# Mutations in a minibinder against an MD-2-related lipid-recognition protein

The target was an MD-2-related lipid-recognition domain-containing protein from Hymenoptera, possibly a single domain of it.

Target sequence: MEQIRGNMKIITRFIICASLVVLSSQSTPVEKCKDSPTPKDVRIDGCTETPCSLVRGTTVTAEWDFSILEDTRALKPRVRATVLGMTVNYPFPQKDACSTLTNAKCPLEAGEDVTYQLSMPISKMYPKISLTIEFAFLDDKDNVVTCFAVPAKVTSK

Starting minibinder sequence: HLSREEQKTIIRPILREVISTLASEVKELMPGASKDEIAFYTLLAFAYIYDDVVKYIKKVVGLPAEPNEEDDKMIEKLGAEEFAKVMAAQ

This is the structural model for those sequences.
Amino acid sequence: MEQIRGNMKIITRFIICASLVVLSSQSTPVEKCKDSPTPKDVRIDGCTETPCSLVRGTTVTAEWDFSILEDTRALKPRVRATVLGMTVNYPFPQKDACSTLTNAKCPLEAGEDVTYQLSMPISKMYPKISLTIEFAFLDDKDNVVTCFAVPAKVTSK
Amino acid sequence: HLSREEQKTIIRPILREVISTLASEVKELMPGASKDEIAFYTLLAFAYIYDDVVKYIKKVVGLPAEPNEEDDKMIEKLGAEEFAKVMAAQ
């Protein structure tokens, strides 16, 4: 009897802890891109208020959920950084975002809801600056499938 | 006593020289870098030295060293304009 009660407490604690870990993936208050569809939800790990902290020498992980409005054969990342009012393309290494969708494969049909996973290393050599990062996916015809922007700040550990 | 327009006339060449020098250094350090890579690393380098550049600009044109919203916004806008010109010439 006492062994069974002890096991129930241990199992209950693991369930609560696992639930708390899952619930730690909270929404990030991102900004809308002009004249572009916005993801239904964006979850940047550790970021529930902007500016998001980008810790040098670490990898930032995130997910976002978005709807496919028209049949789409490709998801081409267009990542831009704005620093001091100056905007540049970020040299994002992934050319095809279809490979890191969690719940679908390209080609995608209108009406599908998909989730993209991000893993972005933050160089130890980046200066401690404030920036805004824009993430967009373009289709094979260069139409914007989804876009959002997030204020961020490069920090140390 | 420099007017705002006289200040801008002095500031633009300073910003352009700094940004152009950084872009040239990026090209030397990264032979074969794409236009996007040149622009990104030039911007990072510029952001790293930006406060020192602003201090120098303010001293040259006779602006107060202390933060001032109008002065700082003007310099930032000119920086964005000169940055765009330098990157377009790459």
């Amino acid at each position: 009897m006492e062994q069974i009660r002890g096991n129930m407490k241990i199992i209950t604690r693991f369930i609560i802890c696992a639930s708390l870990v899952v619930l730690s993936s909270q929404s990030t208050p991102v900004e809308k891109c002009k004249d572009s569809p916005t993801p239904k939800d964006v979850r940047i790990d550790g970021c529930t208020e902007t500016p998001c902290s980008l810790v040098r020498g670490t990898t930032v992980t995130a997910e976002w959920d978005f709807s496919i409005l028209e049949d789409t054969r490709a998801l081409k990342p267009r990542v831009r950084a704005t620093v001091l009012g100056m905007t540049v393309n970020y040299p994002f290494p992934q050319k095809d975002a279809c490979s890191t969708l969690t719940n679908a494969k390209c080609p995608l049909e209108a009406g599908e809801d998909v989730t993209y996973q991000l893993s972005m290393p933050i160089s130890k050599m980046y200066p401690k600056i404030s920036l805004t990062i824009e993430f967009a996916f373009l289709d094979d015809k260069d139409n914007v499938v989804t876009c959002f922007a997030v204020p961020a700040k490069v920090t140390s550990k | 006593h420099l007017s705002r327009e006289e200040q801008k006339t002095i500031i633009r060449p300073i910003l352009r020289e700094v940004i152009s020098t950084l872009a040239s250094e990026v090209k030397e350090l990264m032979p074969g870098a794409s236009k996007d890579e040149i622009a990104f690393y030039t911007l990072l380098a510029f952001a790293y030295i930006y406060d020192d550049v602003v201090k120098y600009i303010k001293k040259v044109v006779g602006l107060p060293a202390e933060p001032n919203e109008e002065d700082d916004k003007m310099i930032e806008k000119l920086g964005a304009e000169e940055f765009a010109k330098v990157m377009a010439a790459q």

Every structure and binding outcome below was computed, and none was measured in an experiment.

## Trial 1. Positions 37, 40 and 50

Three mutations were made in helix 2 of the binder: E to W at position 37, F to M at position 40 and Y to W at position 50. Together they were predicted to weaken binding greatly relative to the starting design, which remained the parent.

The ring of binder F40 had lain against target V88, Y90, P91 and Y126, whereas M40 reached only V88 and Y90. The new tryptophans kept their predecessors' partners, W37 meeting target P91 and W50 meeting target L84. A flexible methionine may cover this largely aromatic patch less well than a flat ring, although the added bulk of either tryptophan could also have contributed.

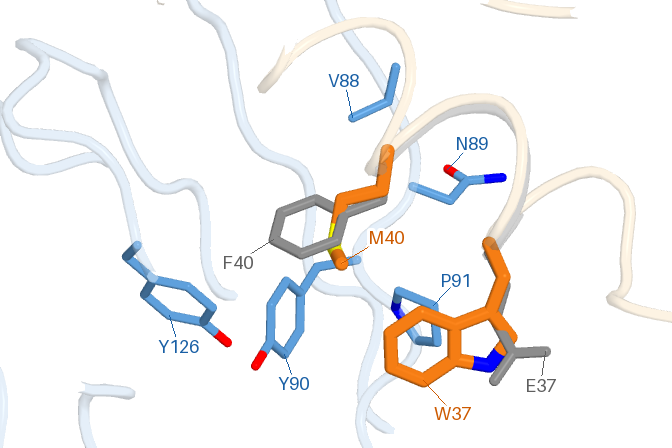
F to M at position 40 and E to W at position 37, with old side chains in gray, new ones in orange and target V88, N89, Y90, P91 and Y126 in blue. Each close-up shows one of several predicted models, with close polar atoms joined by dashes; only those that persist from model to model count as bonds in the text.

## Trial 2. Positions 39, 43 and 79

This trial combined A to L at position 39 and L to M at position 43, both in helix 2, with G to Y at position 79 in helix 3. The modelled interaction became much weaker, and the parent was retained.

Binder L39 still touched target V88, and M43 kept the leucine's contacts with target V83, M86 and V88. Binder G79 had only grazed target M86, while Y79 rested against both L84 and M86. Elsewhere, binder F46 lost target M86, and binder Y48 gained a hydrogen bond to the backbone of target M125. The added bulk may have crowded the area around target M86, but no single mutation could be blamed.

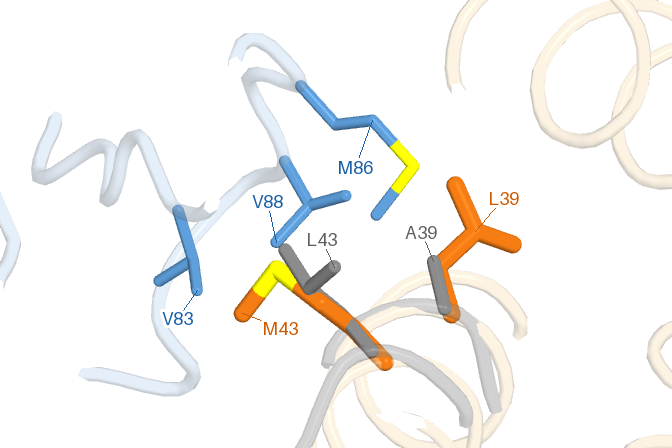
L to M at position 43 and A to L at position 39, with target V83, M86 and V88.

## Trial 3. Position 36

The mutation D to Y at position 36, in helix 2, was predicted to be very harmful and was not kept.

Binder D36 had formed a hydrogen bond with N89, a polar residue on a target strand. Y36 still touched N89, but the hydrogen bond disappeared and the binder settled in a different position. A short carboxylate is well suited to accepting a hydrogen bond from asparagine. The loss of that bond, the bulk of the ring, or both probably accounted for the result.

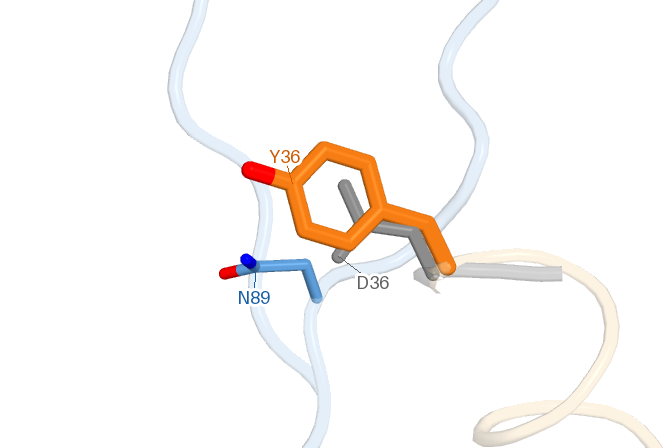
D to Y at position 36, with target N89.

## Trial 4. Position 39

Changing A to Q at position 39 was predicted to be harmless but no better, so the parent stood.

Like the alanine, binder Q39 lay against target V88, and binder A80 came into contact with target M86. The glutamine formed no hydrogen bond to the target, as might be expected beside a valine side chain. The position evidently had room for a longer, polar residue.

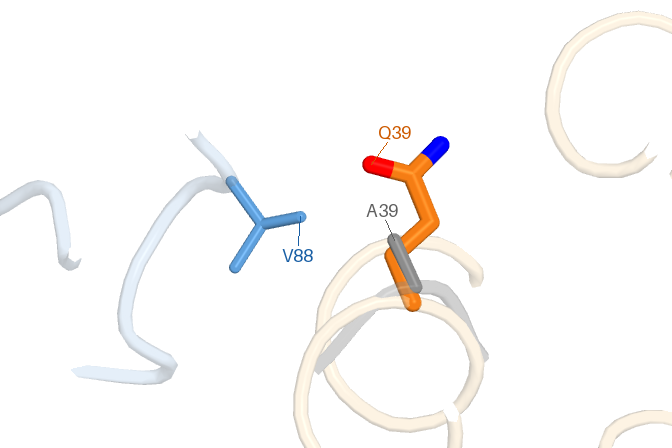
A to Q at position 39, with target V88.

## Trial 5. Position 80

With A to E at position 80, in helix 3, the modelled interaction was essentially unchanged, and the mutation was not carried forward.

Binder A80 had only brushed target G85 and M86. E80 made firmer contact with M86, while binder F46 and A47 both gained contact with target L84. These additions brought no predicted benefit, perhaps because the position lay at the rim of the interface, where a charged group can remain in water.

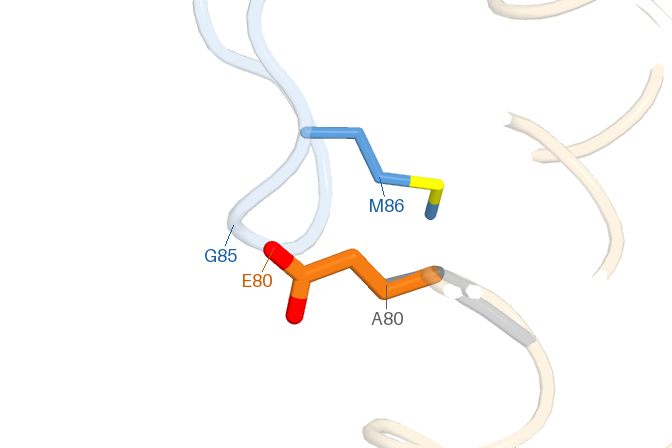
A to E at position 80, with target G85 and M86 and the old binder laid onto the new pose.

## Trial 6. Position 43

The mutation L to F at position 43 was predicted to weaken binding, leaving the parent in place.

Binder F43 met the same hydrophobic strand residues as the leucine, target V83, M86 and V88. However, binder A39 and F40 lost target V88, and binder E37 lost target P91. New contact between binder A80 and target G85, and a hydrogen bond from binder Y48 to the target M125 backbone, did not compensate. The rigid ring may have propped the early part of helix 2 away from the target.

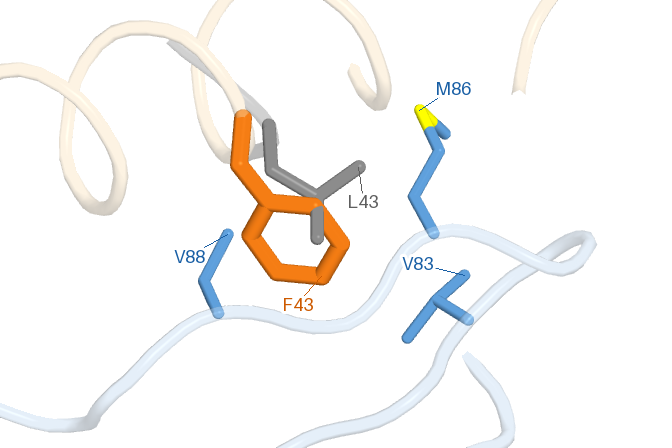
L to F at position 43, with target V83, M86 and V88.

## Trial 7. Position 76

Replacement of E to Q at position 76, in helix 3, was predicted to strengthen binding. This design became the parent.

Binder E76 had rested against L84 in a target loop. Q76 kept that contact and added a hydrogen bond to the L84 backbone, while binder A80 gained contact with target M86. Glutamine is about the size of glutamate but is uncharged and can donate a hydrogen bond. Either the new bond or the removal of a charge beside a hydrophobic residue could explain the gain.

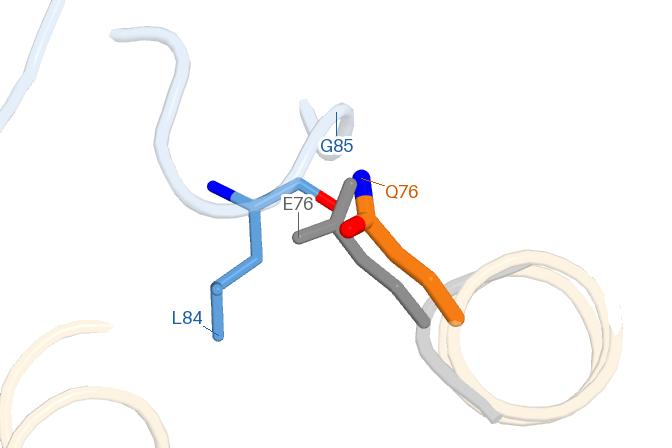
E to Q at position 76, with target L84 and G85.

## Trial 8. Position 43

The mutation L to F at position 43 was tried again, now on the parent carrying Q76. The result was far inferior by the score and was discarded.

Binder F43 again touched target V83, M86 and V88, while binder E37 lost target P91 and binder A39 and F40 lost target V88. The Y48 hydrogen bond and the A80 contact seen in trial 6 also returned, and this time the binder moved on the target. The repeated pattern suggested that a ring here fitted poorly with the rest of the interface.

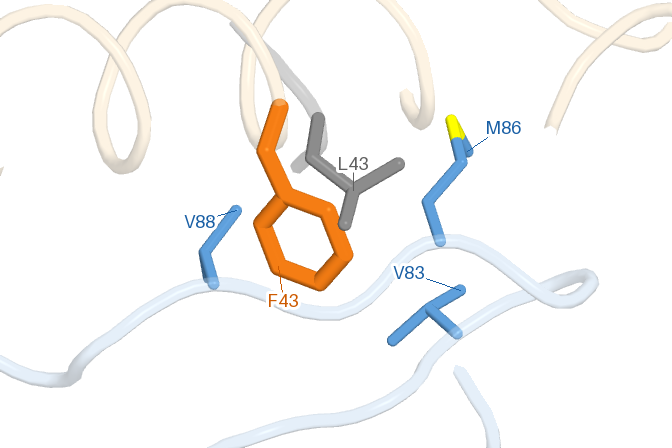
L to F at position 43 in the Q76 background, with target V83, M86 and V88.

## Trial 9. Position 83

The modelled interaction weakened with F to Y at position 83, in helix 3, and the parent was kept.

Binder Y83 lay against target M86 and V88, as the phenylalanine had, but its hydroxyl made no hydrogen bond to the target. Binder A47 gained target L84, whereas binder A39 lost target V88 and binder F40 and L44 both lost target Y126. Accommodating a polar group beside these nonpolar side chains may have disturbed the seating of helix 2.

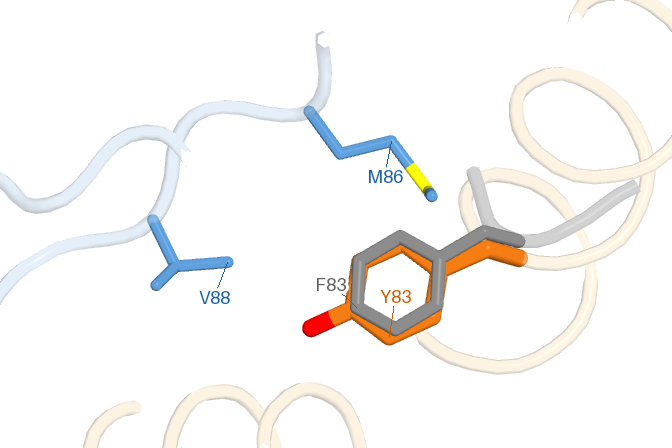
F to Y at position 83, with target M86 and V88.

## Trial 10. Position 80

The mutation A to R at position 80 was predicted to be neutral and was not adopted.

In this parent, binder A80 touched target M86, and R80 extended the contact to target G85. Along with trial 5, this showed that the models tolerated a long side chain of either charge here, consistent with a partly exposed position.

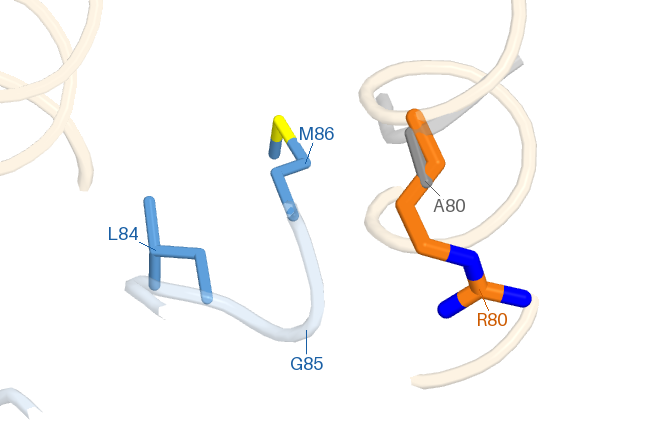
A to R at position 80, with target L84, G85 and M86.

## Trial 11. Position 37

The design with E to L at position 37 was inferior by the score, so the parent stayed.

Binder L37 touched target P91, as E37 had, but binder F40 lost P91 and binder A80 lost target M86. Although leucine might seem a natural partner for proline, its branched side chain may have interfered with the neighbouring F40 ring. Both hydrophobic replacements at position 37, here and in trial 1, coincided with loss of contact between binder position 40 and target P91.

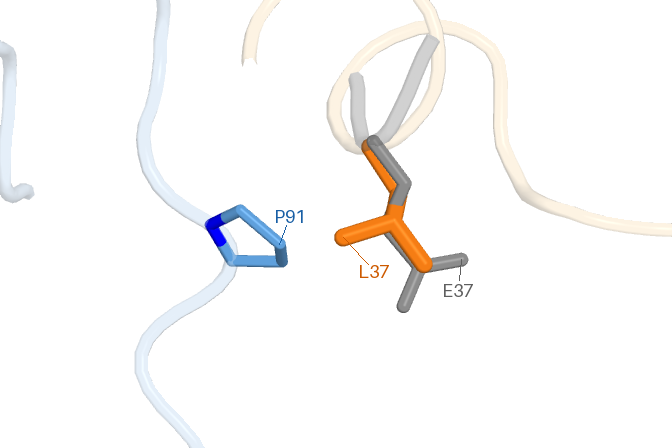
E to L at position 37, with target P91.

## Trial 12. Positions 39, 43 and 73

This trial made three mutations: A to D at position 39, L to M at position 43 and K to E at position 73. The set was predicted to be helpful, and all three passed into a new parent.

Binder D39 remained against target V88, and M43 remained against target V83, M86 and V88. Position 73, in helix 3, had no persistent target contact before or after. Binder A80 exchanged target M86 for G85, binder A47 lost target I129, and binder Q76 lost its hydrogen bond to the target L84 backbone.

These contacts did not explain the improvement. An unbranched methionine may adapt better to the hydrophobic strand surface, and the binder also became more negative, but this trial could not separate the effects. M43 had also appeared in trial 2, so it did not guarantee a gain.

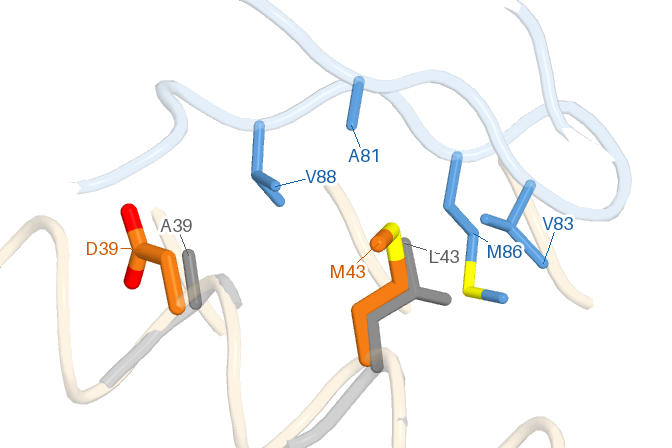
L to M at position 43 and A to D at position 39, with target A81, V83, M86 and V88 and the old binder laid onto the new pose.

## Trial 13. Positions 29, 36 and 47

The mutations were L to F at position 29, D to T at position 36 and A to M at position 47. Predicted binding stayed about the same, and none was retained.

Position 29, in helix 1, made no lasting target contact with either residue. Binder T36 touched target N89 and P91 but lacked the aspartate's hydrogen bond, and binder E37 lost P91. In helix 2, A47 had only skimmed the target, whereas M47 reached target V83, L84, M86 and I129. Binder Y48 also formed a hydrogen bond to the target M125 backbone. Gains and losses may have cancelled, or a small residue at position 36 may suffice without the hydrogen bond.

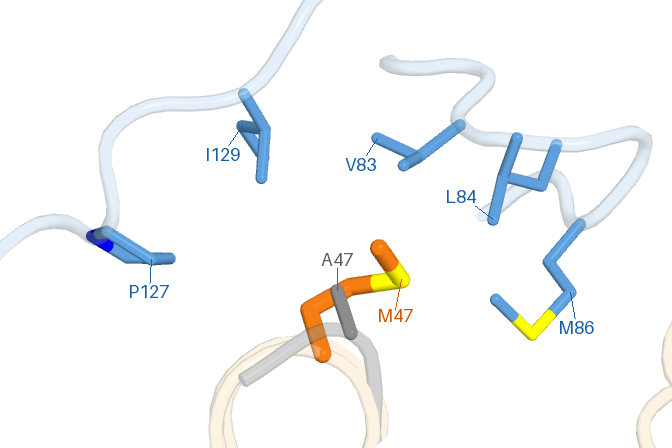
A to M at position 47, with target V83, L84, M86, P127 and I129.

## Trial 14. Position 47

The single mutation A to V at position 47 left the modelled interaction about as strong as before, and the parent was unchanged.

Binder A47 had lightly touched target V83, L84 and I129. V47 sat against target P127 and I129, and the hydrogen bond between binder Y48 and the target M125 backbone reappeared. There seemed to be room for a larger hydrophobic side chain, but filling it gave no predicted advantage.

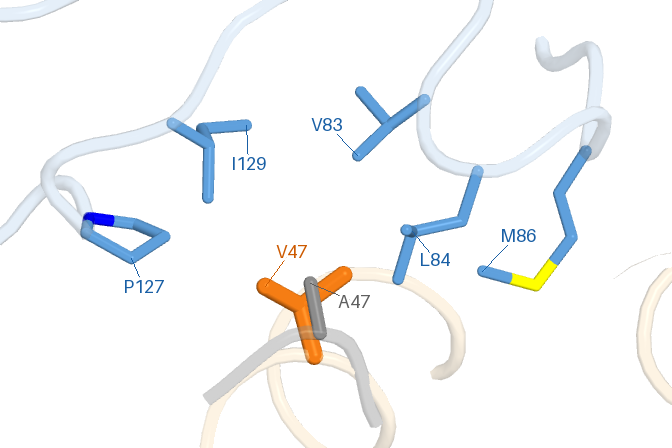
A to V at position 47, with target V83, L84, M86, P127 and I129.

## Trial 15. Position 43

The reversion M to L at position 43 was predicted to be harmful, so M43 was kept.

Both binder residues contacted target V83, M86 and V88. With leucine, binder Q76 regained its hydrogen bond to the target L84 backbone, and binder A80 lost target G85. This trial isolated one mutation from trial 12 and showed that the models preferred methionine in this background, even without the Q76 hydrogen bond. Because the partners were identical, the advantage probably lay in how closely the flexible side chain fitted them.

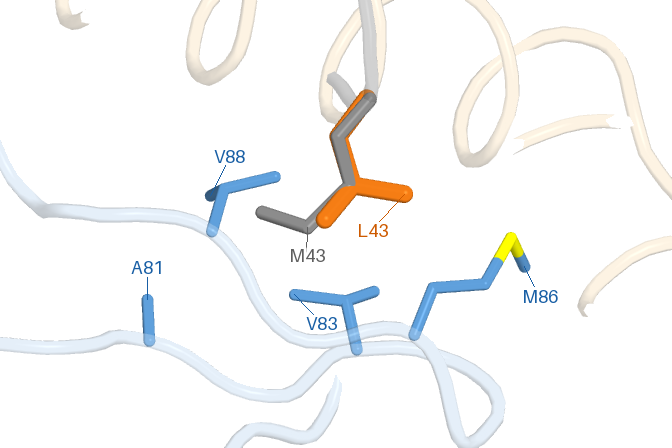
M to L at position 43, with target A81, V83, M86 and V88.

## Trial 16. Positions 22, 41 and 48

This trial combined L to K at position 22, Y to F at position 41 and Y to F at position 48. The set was predicted to be harmless without being helpful, and the parent was retained.

Position 22, in helix 1, had no steady contact with the target in either design. In helix 2, binder F41 reached target Y126, which Y41 had not reliably touched, and F48 lay more firmly against target P127 than Y48 had. Binder D36 gained target P91, and binder F40 and M43 gained target A81, but binder L44 lost target Y126. Neither tyrosine hydroxyl appeared essential, and the extra nonpolar contact gave no net predicted gain.

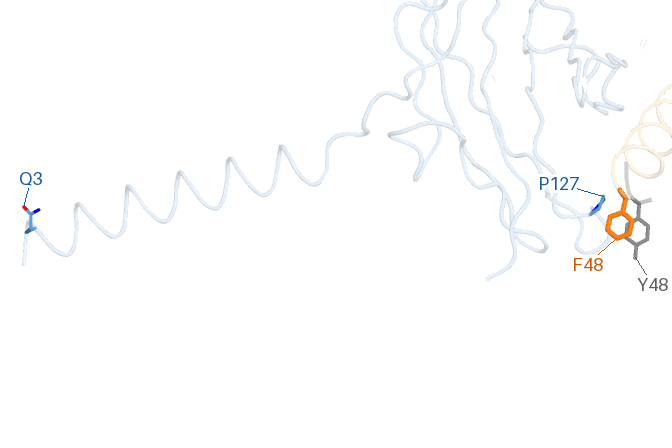
Y to F at position 48, with target Q3 and P127.

## The best design

The best design came from trial 12. It carried A to D at position 39, L to M at position 43, K to E at position 73 and E to Q at position 76. It was far superior to the starting design by the score, and its interface was predicted with confidence.

Final sequence: HLSREEQKTIIRPILREVISTLASEVKELMPGASKDEIDFYTMLAFAYIYDDVVKYIKKVVGLPAEPNEEDDEMIQKLGAEEFAKVMAAQ

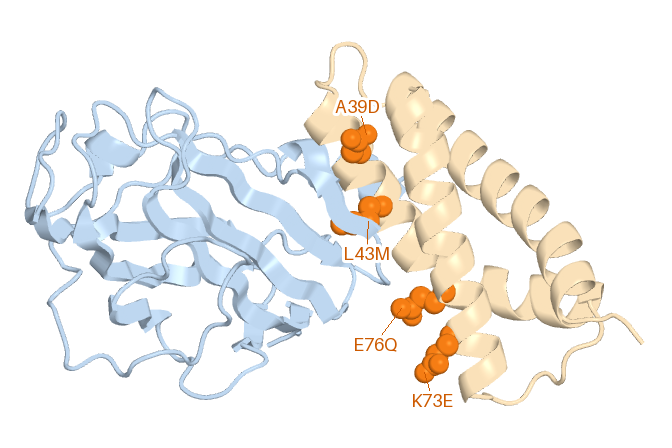
The final complex, with the target in pale blue, the binder in pale orange and side chains that differ from the start as orange spheres.

## What the predictions favored

The predictions favored a mostly hydrophobic binder face over target V83, L84, M86 and V88, extending to Y90, P91, Y126 and P127. At its centre, binder position 43 did best with flexible methionine, ahead of leucine in the final background, while phenylalanine was harmful in both of its trials. Binder F83 was preferred to tyrosine against target M86 and V88. Binder F40 bridged target V88, Y90, P91 and Y126, and L44, F46 and Y50 completed the surface, although none of these was mutated alone.

Around this core, the models favored polar residues: a small one such as D36 facing target N89, glutamate rather than leucine at binder position 37, and glutamine rather than glutamate at binder position 76, beside target L84. Binder positions 39, 47 and 80 tolerated several side chains, and the separate contributions of D39 and E73 remained unknown.

The changes to avoid were bulky rings at binder positions 36 and 43, a hydroxyl at position 83 and hydrophobic replacements at position 37. Added contacts alone did not strengthen predicted binding, and designs tended to fare worse when binder F40 lost part of its contact with the target.